The target is a bacterial HTH merR-type domain-containing protein.

Target sequence: MEYSIGEFSKLTGFSIHTLRYYEQEGLIAPERNSGNRRCYSDKDLTWIAFIKRLKDTGMPVREIKHYAELRAAGDSTLSDRMEMLVQHRQALNEQIARLQEHKIKLDEKIEFYRNEIECVNTKGAGYPAPPY

Starting binder sequence: SNSSIAEVARNMLYRQVDDWADSKFIEITANEDEDGDGLSEEEKAANAAGIAKLKVVKDGMYAAVDAFIESLSDEEVFKRFFQ

Structure prediction before any mutation:
Amino acid sequence: MEYSIGEFSKLTGFSIHTLRYYEQEGLIAPERNSGNRRCYSDKDLTWIAFIKRLKDTGMPVREIKHYAELRAAGDSTLSDRMEMLVQHRQALNEQIARLQEHKIKLDEKIEFYRNEIECVNTKGAGYPAPPY
Amino acid sequence: SNSSIAEVARNMLYRQVDDWADSKFIEITANEDEDGDGLSEEEKAANAAGIAKLKVVKDGMYAAVDAFIESLSDEEVFKRFFQ
């Protein structure tokens, strides 16, 4: 199946502008048809989905480019590529831990407000106990 | 610093450089159609020159991020990026 840049943009969620930037950076390499229009394949869909996962988990474009260069060099770089992904996983684990710490602090703040609301409602409901 | 927390901070700054560069590429190529057509030869040359300058600036910004993070202790990284 072949896709125009507009169709590929809709399928992948990347803007046309970002797709052109990624091509300029060497991350993707679509063919051109006889009308000099970009043609993306199902292999391009699989590849850019992987790039998106790396990007969404915090890998910078310069590192994704390095991965793409190693991949283009073939099976001699399999260990190097795996090591890049192992290091990326470590960085991702550290971000997850940091976000969990922030979530703990957020939970504490939410509980603070829950208690304040309860105190305000108790005060507004006749804070000094009624006589008798 | 070259610790795990320094690497997380470095990648946070790299993402800002990446986002900036994507935005600048859009500006430089705003005169192109979807497929990069519709330019005179003069416009093509100007866009190519702009893209070449963008690459030089982007690489310089990456190098500045590297130097900045390297200059910080782990405590300074933690204070600036994680406090």
């Amino acid at each position: 199946m072949e896709y125009s840049i507009g169709e590929f943009s809709k399928l992948t969620g990347f803007s046309i502008h970002t797709l052109r930037y990624y091509e300029q950076e060497g991350l993707i390499a679509p063919e051109r048809n006889s009308g000099n229009r970009r043609c993306y394949s199902d292999k391009d869909l699989t590849w850019i989905a992987f790039i998106k996962r790396l990007k969404d988990t915090g890998m910078p474009v310069r590192e994704i480019k390095h991965y793409a260069e190693l991949r283009a060099a073939g099976d001699s770089t399999l260990s190097d590529r795996m090591e890049m992904l192992v290091q990326h996983r470590q960085a991702l684990n550290e971000q997850i831990a940091r976000l969990q710490e922030h979530k703990i602090k957020l939970d504490e703040k939410i509980e603070f407000y829950r208690n304040e609301i309860e105190c305000v409602n108790t005060k507004g409901a006749g804070y000094p106990a009624p006589p008798y | 610093s070259n610790s795990s927390i320094a690497e997380v901070a470095r990648n946070m700054l790299y993402r800002q450089v990446d986002d900036w560069a994507d935005s600048k590429f859009i500006e430089i190529t705003a005169n192109e159609d979807e497929d990069g057509d519709g330019l005179s030869e003069e416009e093509k040359a100007a866009n190519a020159a702009g893209i070449a300058k963008l690459k030089v600036v982007k690489d310089g910004m990456y190098a500045a991020v590297d130097a900045f993070i390297e200059s910080l202790s782990d405590e300074e990284v933690f204070k600036r990026f994680f406090q």

All structures and binding effects described here are computed, not measured.

The first candidate has arginine in place of Ser4, a residue of binder helix 1 that hydrogen-bonds to target Glu94. The mutation is predicted to be neutral. Arg4 lies against target Gln90 and Ala91 and bonds to the Gln90 backbone, apparently an even trade. Only improvements are carried forward, so the starting sequence remains the working design against which candidates are compared.

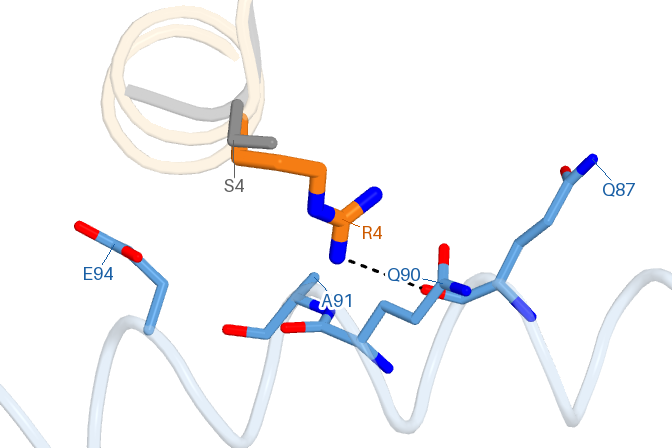
Arginine (orange) in place of Ser4 (gray), with target Gln87, Gln90, Ala91 and Glu94 in blue. These views use one predicted model apiece and draw its polar contacts as dashes; a bond that most other predictions lack is treated as absent in the text.

Farther along helix 1, Phe25 rests against target Arg20, Tyr21 and Gln24. With isoleucine in place of Phe25, predicted binding is weaker. The model cannot place this binder reliably, so its contacts are unknown.

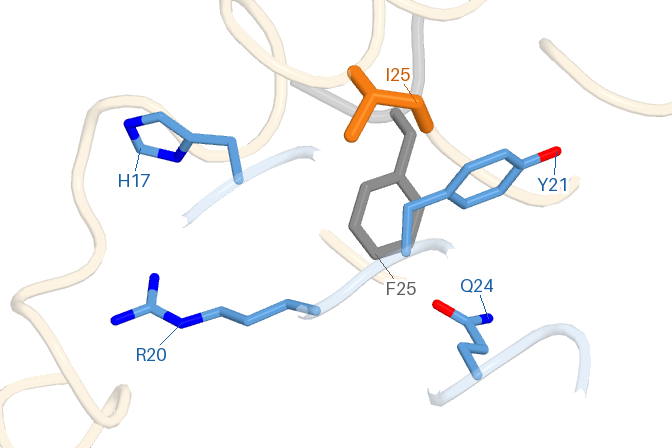
Isoleucine in place of Phe25, near target Arg20, Tyr21 and Gln24.

Leucine in place of Phe25 presents a differently branched side chain to the same three target residues. This candidate comes out far behind in the prediction, again without a dependable bound structure. Both replacements are hydrophobic, which suggests that the site needs the breadth of a flat aromatic ring.

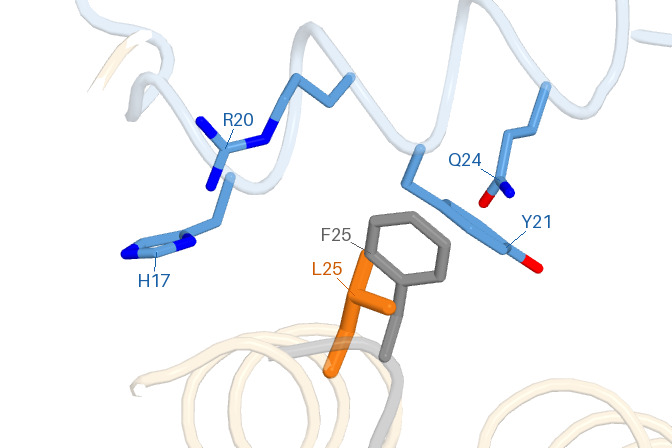
Leucine in place of Phe25, near target Arg20, Tyr21 and Gln24.

Asp18, also in helix 1, touches target Val61 and hydrogen-bonds to its backbone. Histidine in place of Asp18 is computed to be unfavorable. The resulting complex is too uncertain to interpret, but a bulky ring may be unable to reproduce the small carboxylate's backbone bond.

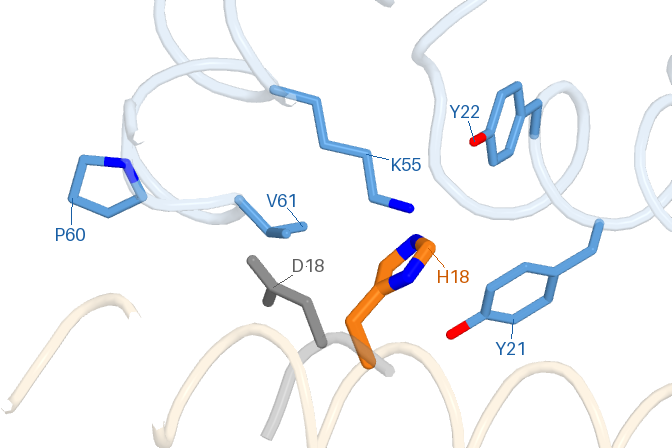
Histidine in place of Asp18, with target Tyr21, Pro60 and Val61.

In binder helix 2, Lys58 hydrogen-bonds to target Tyr21 and forms a salt bridge with target Glu25. Arginine in place of Lys58 is predicted to be beneficial and enters the working design. Arg58 keeps both interactions, perhaps with better geometry because its guanidinium group offers several hydrogen-bond donors. Elsewhere, binder Lys55 gains a salt bridge to target Glu25, and binder Ser4 a hydrogen bond to target Gln90.

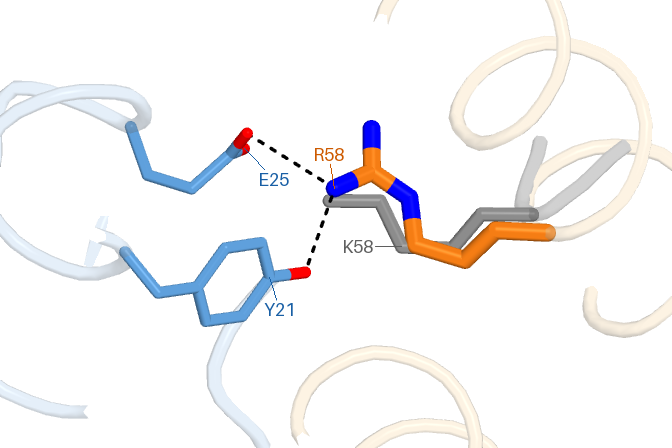
Arginine in place of Lys58, with target Tyr21 and Glu25.

The next candidate has proline in place of Ser4, which now bonds to target Gln90 and touches Glu94. It comes out ahead in the prediction and becomes the working design. Pro4 only grazes those residues, but binder Ile5 and Val8 both gain contact with target Glu94. Proline often suits the beginning of a helix, and its rigidity may help seat these neighbors.

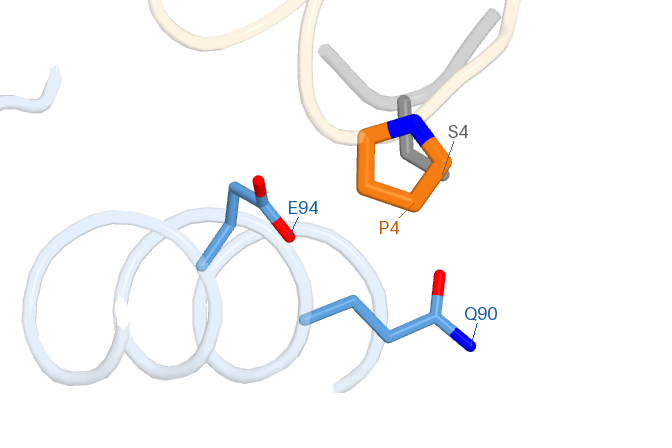
Proline in place of Ser4, with target Gln90 and Glu94.

Arg10 of helix 1 makes only marginal contact with target Glu63. Asparagine in place of Arg10 is predicted to be deleterious. Asn10 has no persistent partner, although binder Tyr14 gains packing against target Arg62. The cost may lie in losing a longer-range attraction to the glutamate.

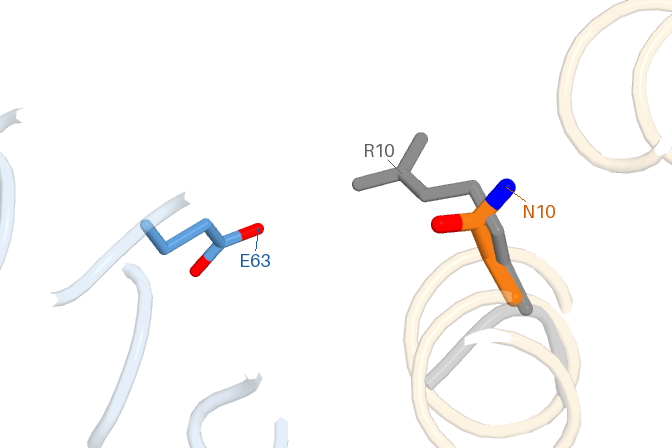
Asparagine in place of Arg10, near target Glu63.

In the loop after binder helix 1, Glu32 forms a salt bridge with target Arg20. Predicted binding is much weaker with asparagine in place of Glu32. The shorter, uncharged side chain scarcely reaches Arg20, and binder Ile5 loses contact with target Glu94. The missing charge pair is the likeliest cause.

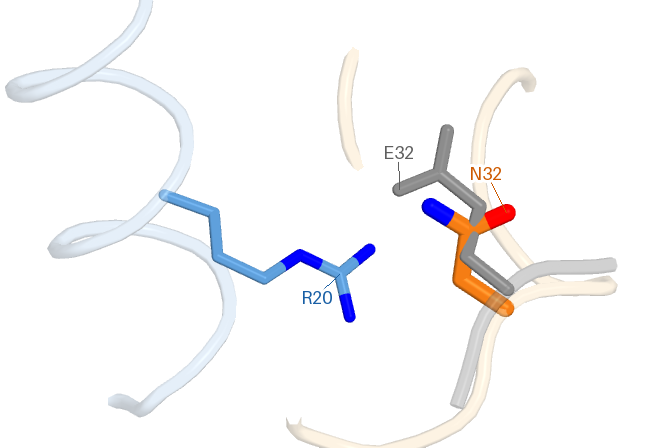
Asparagine in place of Glu32, with target Arg20.

Serine in place of Asn11 shortens a helix 1 side chain that lies against Pro60, in a target loop. The mutation is computed to be strongly unfavorable. Ser11 hydrogen-bonds to the backbone of target Gly58, but the Pro60 contact disappears, as does that between binder Phe82 and target Arg98. The hydrogen bond seems a poor substitute for this packing.

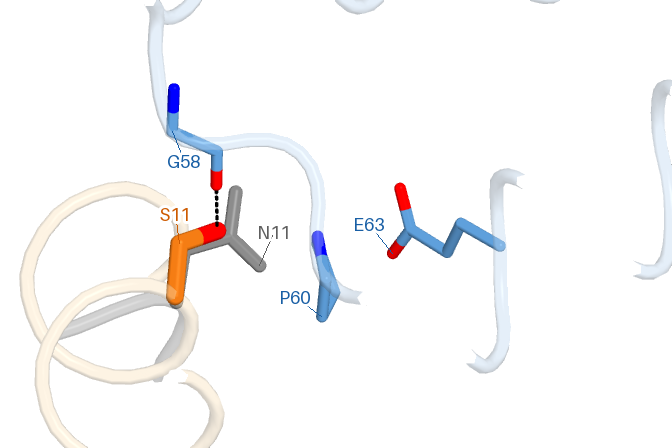
Serine in place of Asn11, with target Gly58, Pro60 and Glu63.

Another candidate puts tyrosine in place of Glu32, the loop partner of target Arg20. It falls far behind in the prediction, and no trustworthy binding arrangement emerges. Since neither a small amide nor a large ring serves here, the negative charge probably matters.

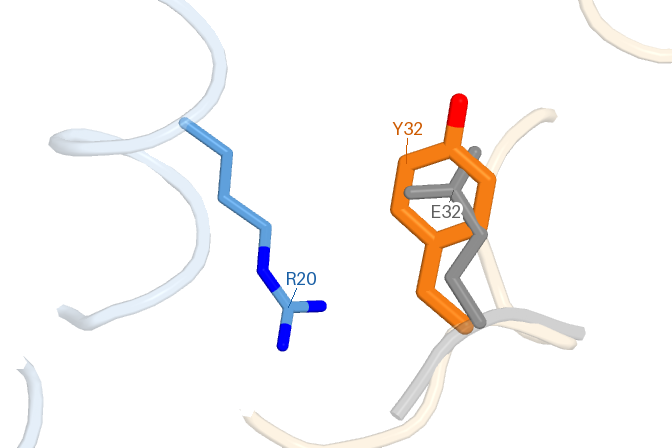
Tyrosine in place of Glu32, with target Arg20.

Ile51, in binder helix 2, leans on target Gln24. Methionine in place of Ile51 gives weaker predicted binding. Met51 makes no lasting contact, and the backbone of binder Asp33 loses its hydrogen bond to target Arg20. Binder Lys55 also gives up target Glu25 and sits near the like-charged target Lys65. The stiffer, branched isoleucine may hold this region in position better than flexible methionine.

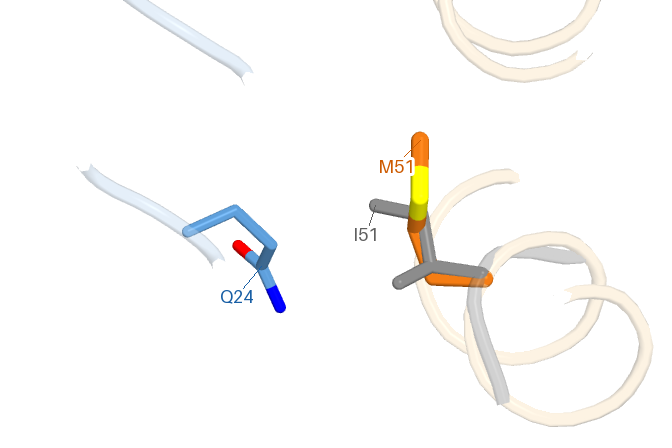
Methionine in place of Ile51, with target Gln24.

Glutamine in place of Arg10 brings a longer amide than asparagine to the position that skims target Glu63. This mutation is computed to be unfavorable. Gln10 finds no stable partner, and the contacts of binder Ile5 with target Glu94 and binder Asp33 with target Arg20 lapse, although binder Arg58 is no longer close to target Lys65. Both amides remove a positive charge, which supports an electrostatic role for Arg10.

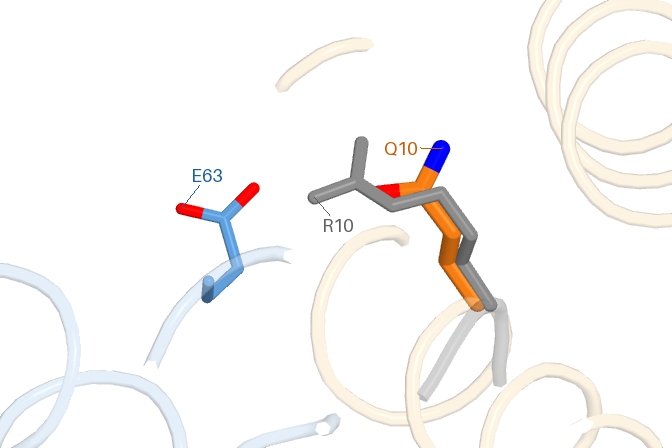
Glutamine in place of Arg10, near target Glu63.

On binder helix 3, Phe78 lies against target Arg98. With aspartate in place of Phe78, predicted binding is stronger, and the mutation joins the working design. Asp78 forms a salt bridge with Arg98, while binder Asp22 gains contact with target Tyr21. A complementary charge appears to suit this arginine better than a ring at position 78.

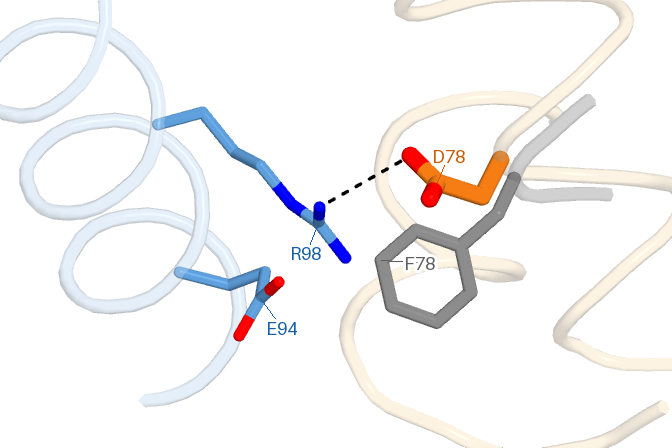
Aspartate in place of Phe78, with target Glu94 and Arg98.

Tyr14 of helix 1 touches target Pro60 and hydrogen-bonds to target Arg62. Leucine in place of Tyr14 is computed to be favorable and is carried forward. Leu14 retains only the Pro60 contact, and binder Arg10 now lies near the similarly charged Arg62. These contacts do not explain the gain, though leucine's strong helix preference may contribute.

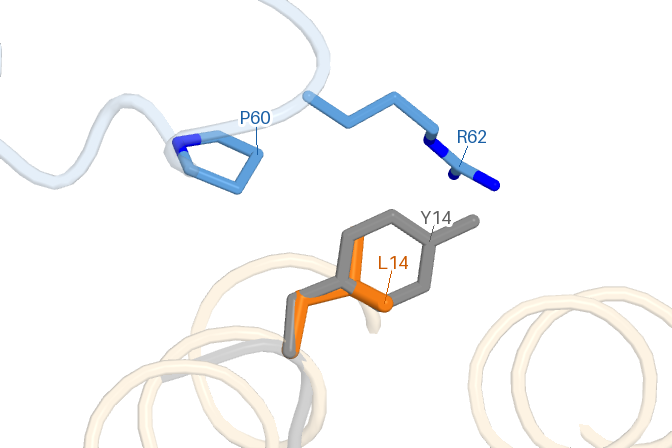
Leucine in place of Tyr14, with target Pro60 and Arg62.

The next mutation is leucine in place of Asp66, a helix 2 residue that forms a salt bridge with target Arg62. It is predicted to be deleterious. Leu66 hardly meets the arginine. Binder Leu14 gains contact with Arg62 and binder Arg10 is no longer near it, but these changes apparently cannot repay the lost salt bridge.

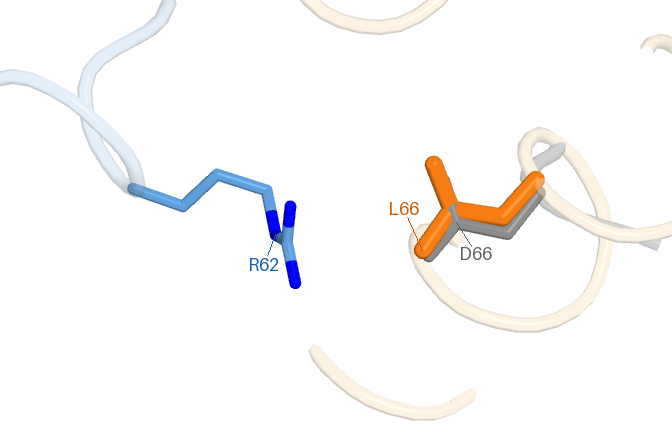
Leucine in place of Asp66, with target Arg62.

Glu7, in helix 1, touches target Ala91 and sits near another negative charge, target Glu63. Valine in place of Glu7 leaves predicted binding about the same and is not kept. Val7 preserves the Ala91 contact without the charge, suggesting that any repulsion costs little.

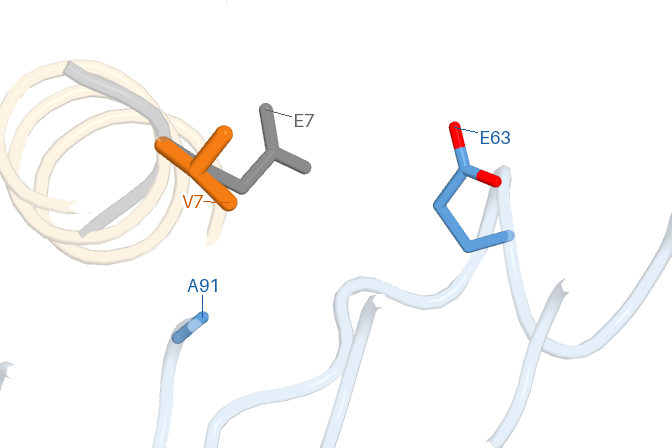
Valine in place of Glu7, with target Glu63 and Ala91.

On the same helix, Arg15 lies near the positive charge of target Lys55. Asparagine in place of Arg15 comes out level in the prediction, so the working design stands. Asn15 hydrogen-bonds to target Lys55 and the Gly58 backbone, but binder Asn11 loses the bond it makes to that backbone in the working design. Gain and loss may cancel.

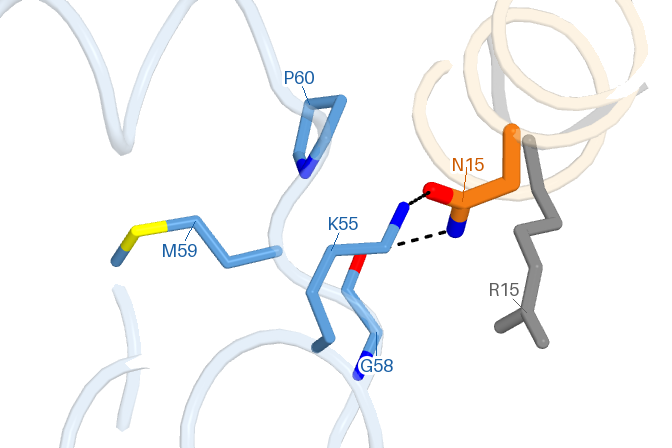
Asparagine in place of Arg15, with target Lys55, Gly58, Met59 and Pro60.

Glutamate in place of Asp35 lengthens a binder loop residue with several partners. Asp35 rests on target Arg37, pairs with its charge, and makes hydrogen bonds involving backbone atoms with target Arg32 and Arg38. The mutation is predicted to be neutral and is not adopted. Glu35 still touches Arg37 and bonds to Arg38, but moves its salt bridge to Arg38 and loses Arg32. Binder Leu14 gains contact with target Arg62, while some packing on target Tyr21 and Gln24 disappears. This arginine cluster seems to accept either acid.

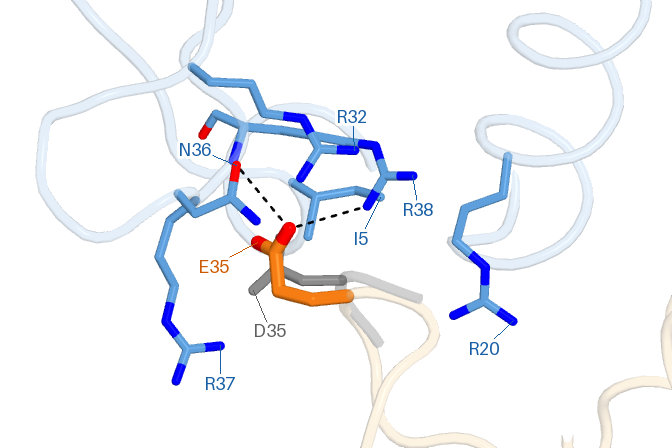
Glutamate in place of Asp35, with target Arg32, Arg37 and Arg38.

The best design overall carries proline in place of Ser4, leucine in place of Tyr14, arginine in place of Lys58 and aspartate in place of Phe78. It comes out far ahead of the starting binder in the prediction, and its interface is modelled with confidence.

Final binder sequence: SNSPIAEVARNMLLRQVDDWADSKFIEITANEDEDGDGLSEEEKAANAAGIAKLKVVRDGMYAAVDAFIESLSDEEVDKRFFQ

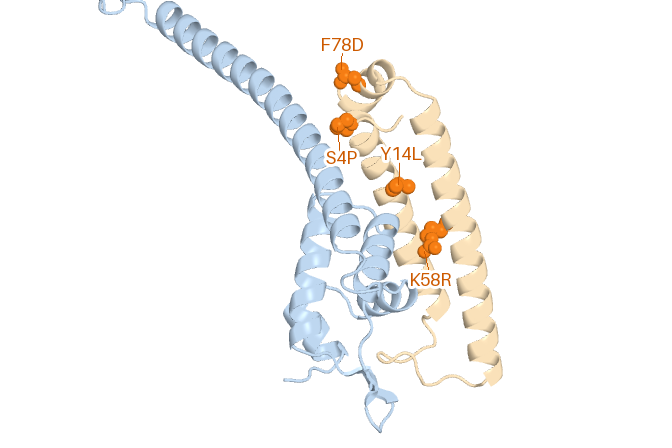
The final complex, with the target in pale blue, the binder in pale orange and the mutated side chains as orange spheres.

Against this target, the predictions favor a binder that meets arginines with acids: Glu32 for target Arg20, Asp66 for target Arg62, Asp78 for target Arg98, and either acid at position 35 for target Arg37 and Arg38. They favor arginine at binder position 58, facing target Tyr21 and Glu25, and at position 10, despite its sparse contacts.

For packing, the preferred binder residues are aromatic Phe25 against target Arg20, Tyr21 and Gln24, branched Ile51 against target Gln24, and Asn11, Leu14 and compact Asp18 along target Pro60 and Val61. Proline is favored at position 4, while positions 7 and 15 tolerate the replacements tried.

The largest predicted penalties come from removing the charge at binder position 32, shortening Asn11 to serine and putting leucine in place of Phe25. Isoleucine at position 25, histidine at 18, amides at 10, methionine at 51 and leucine at 66 are also computed to be unfavorable and are best avoided.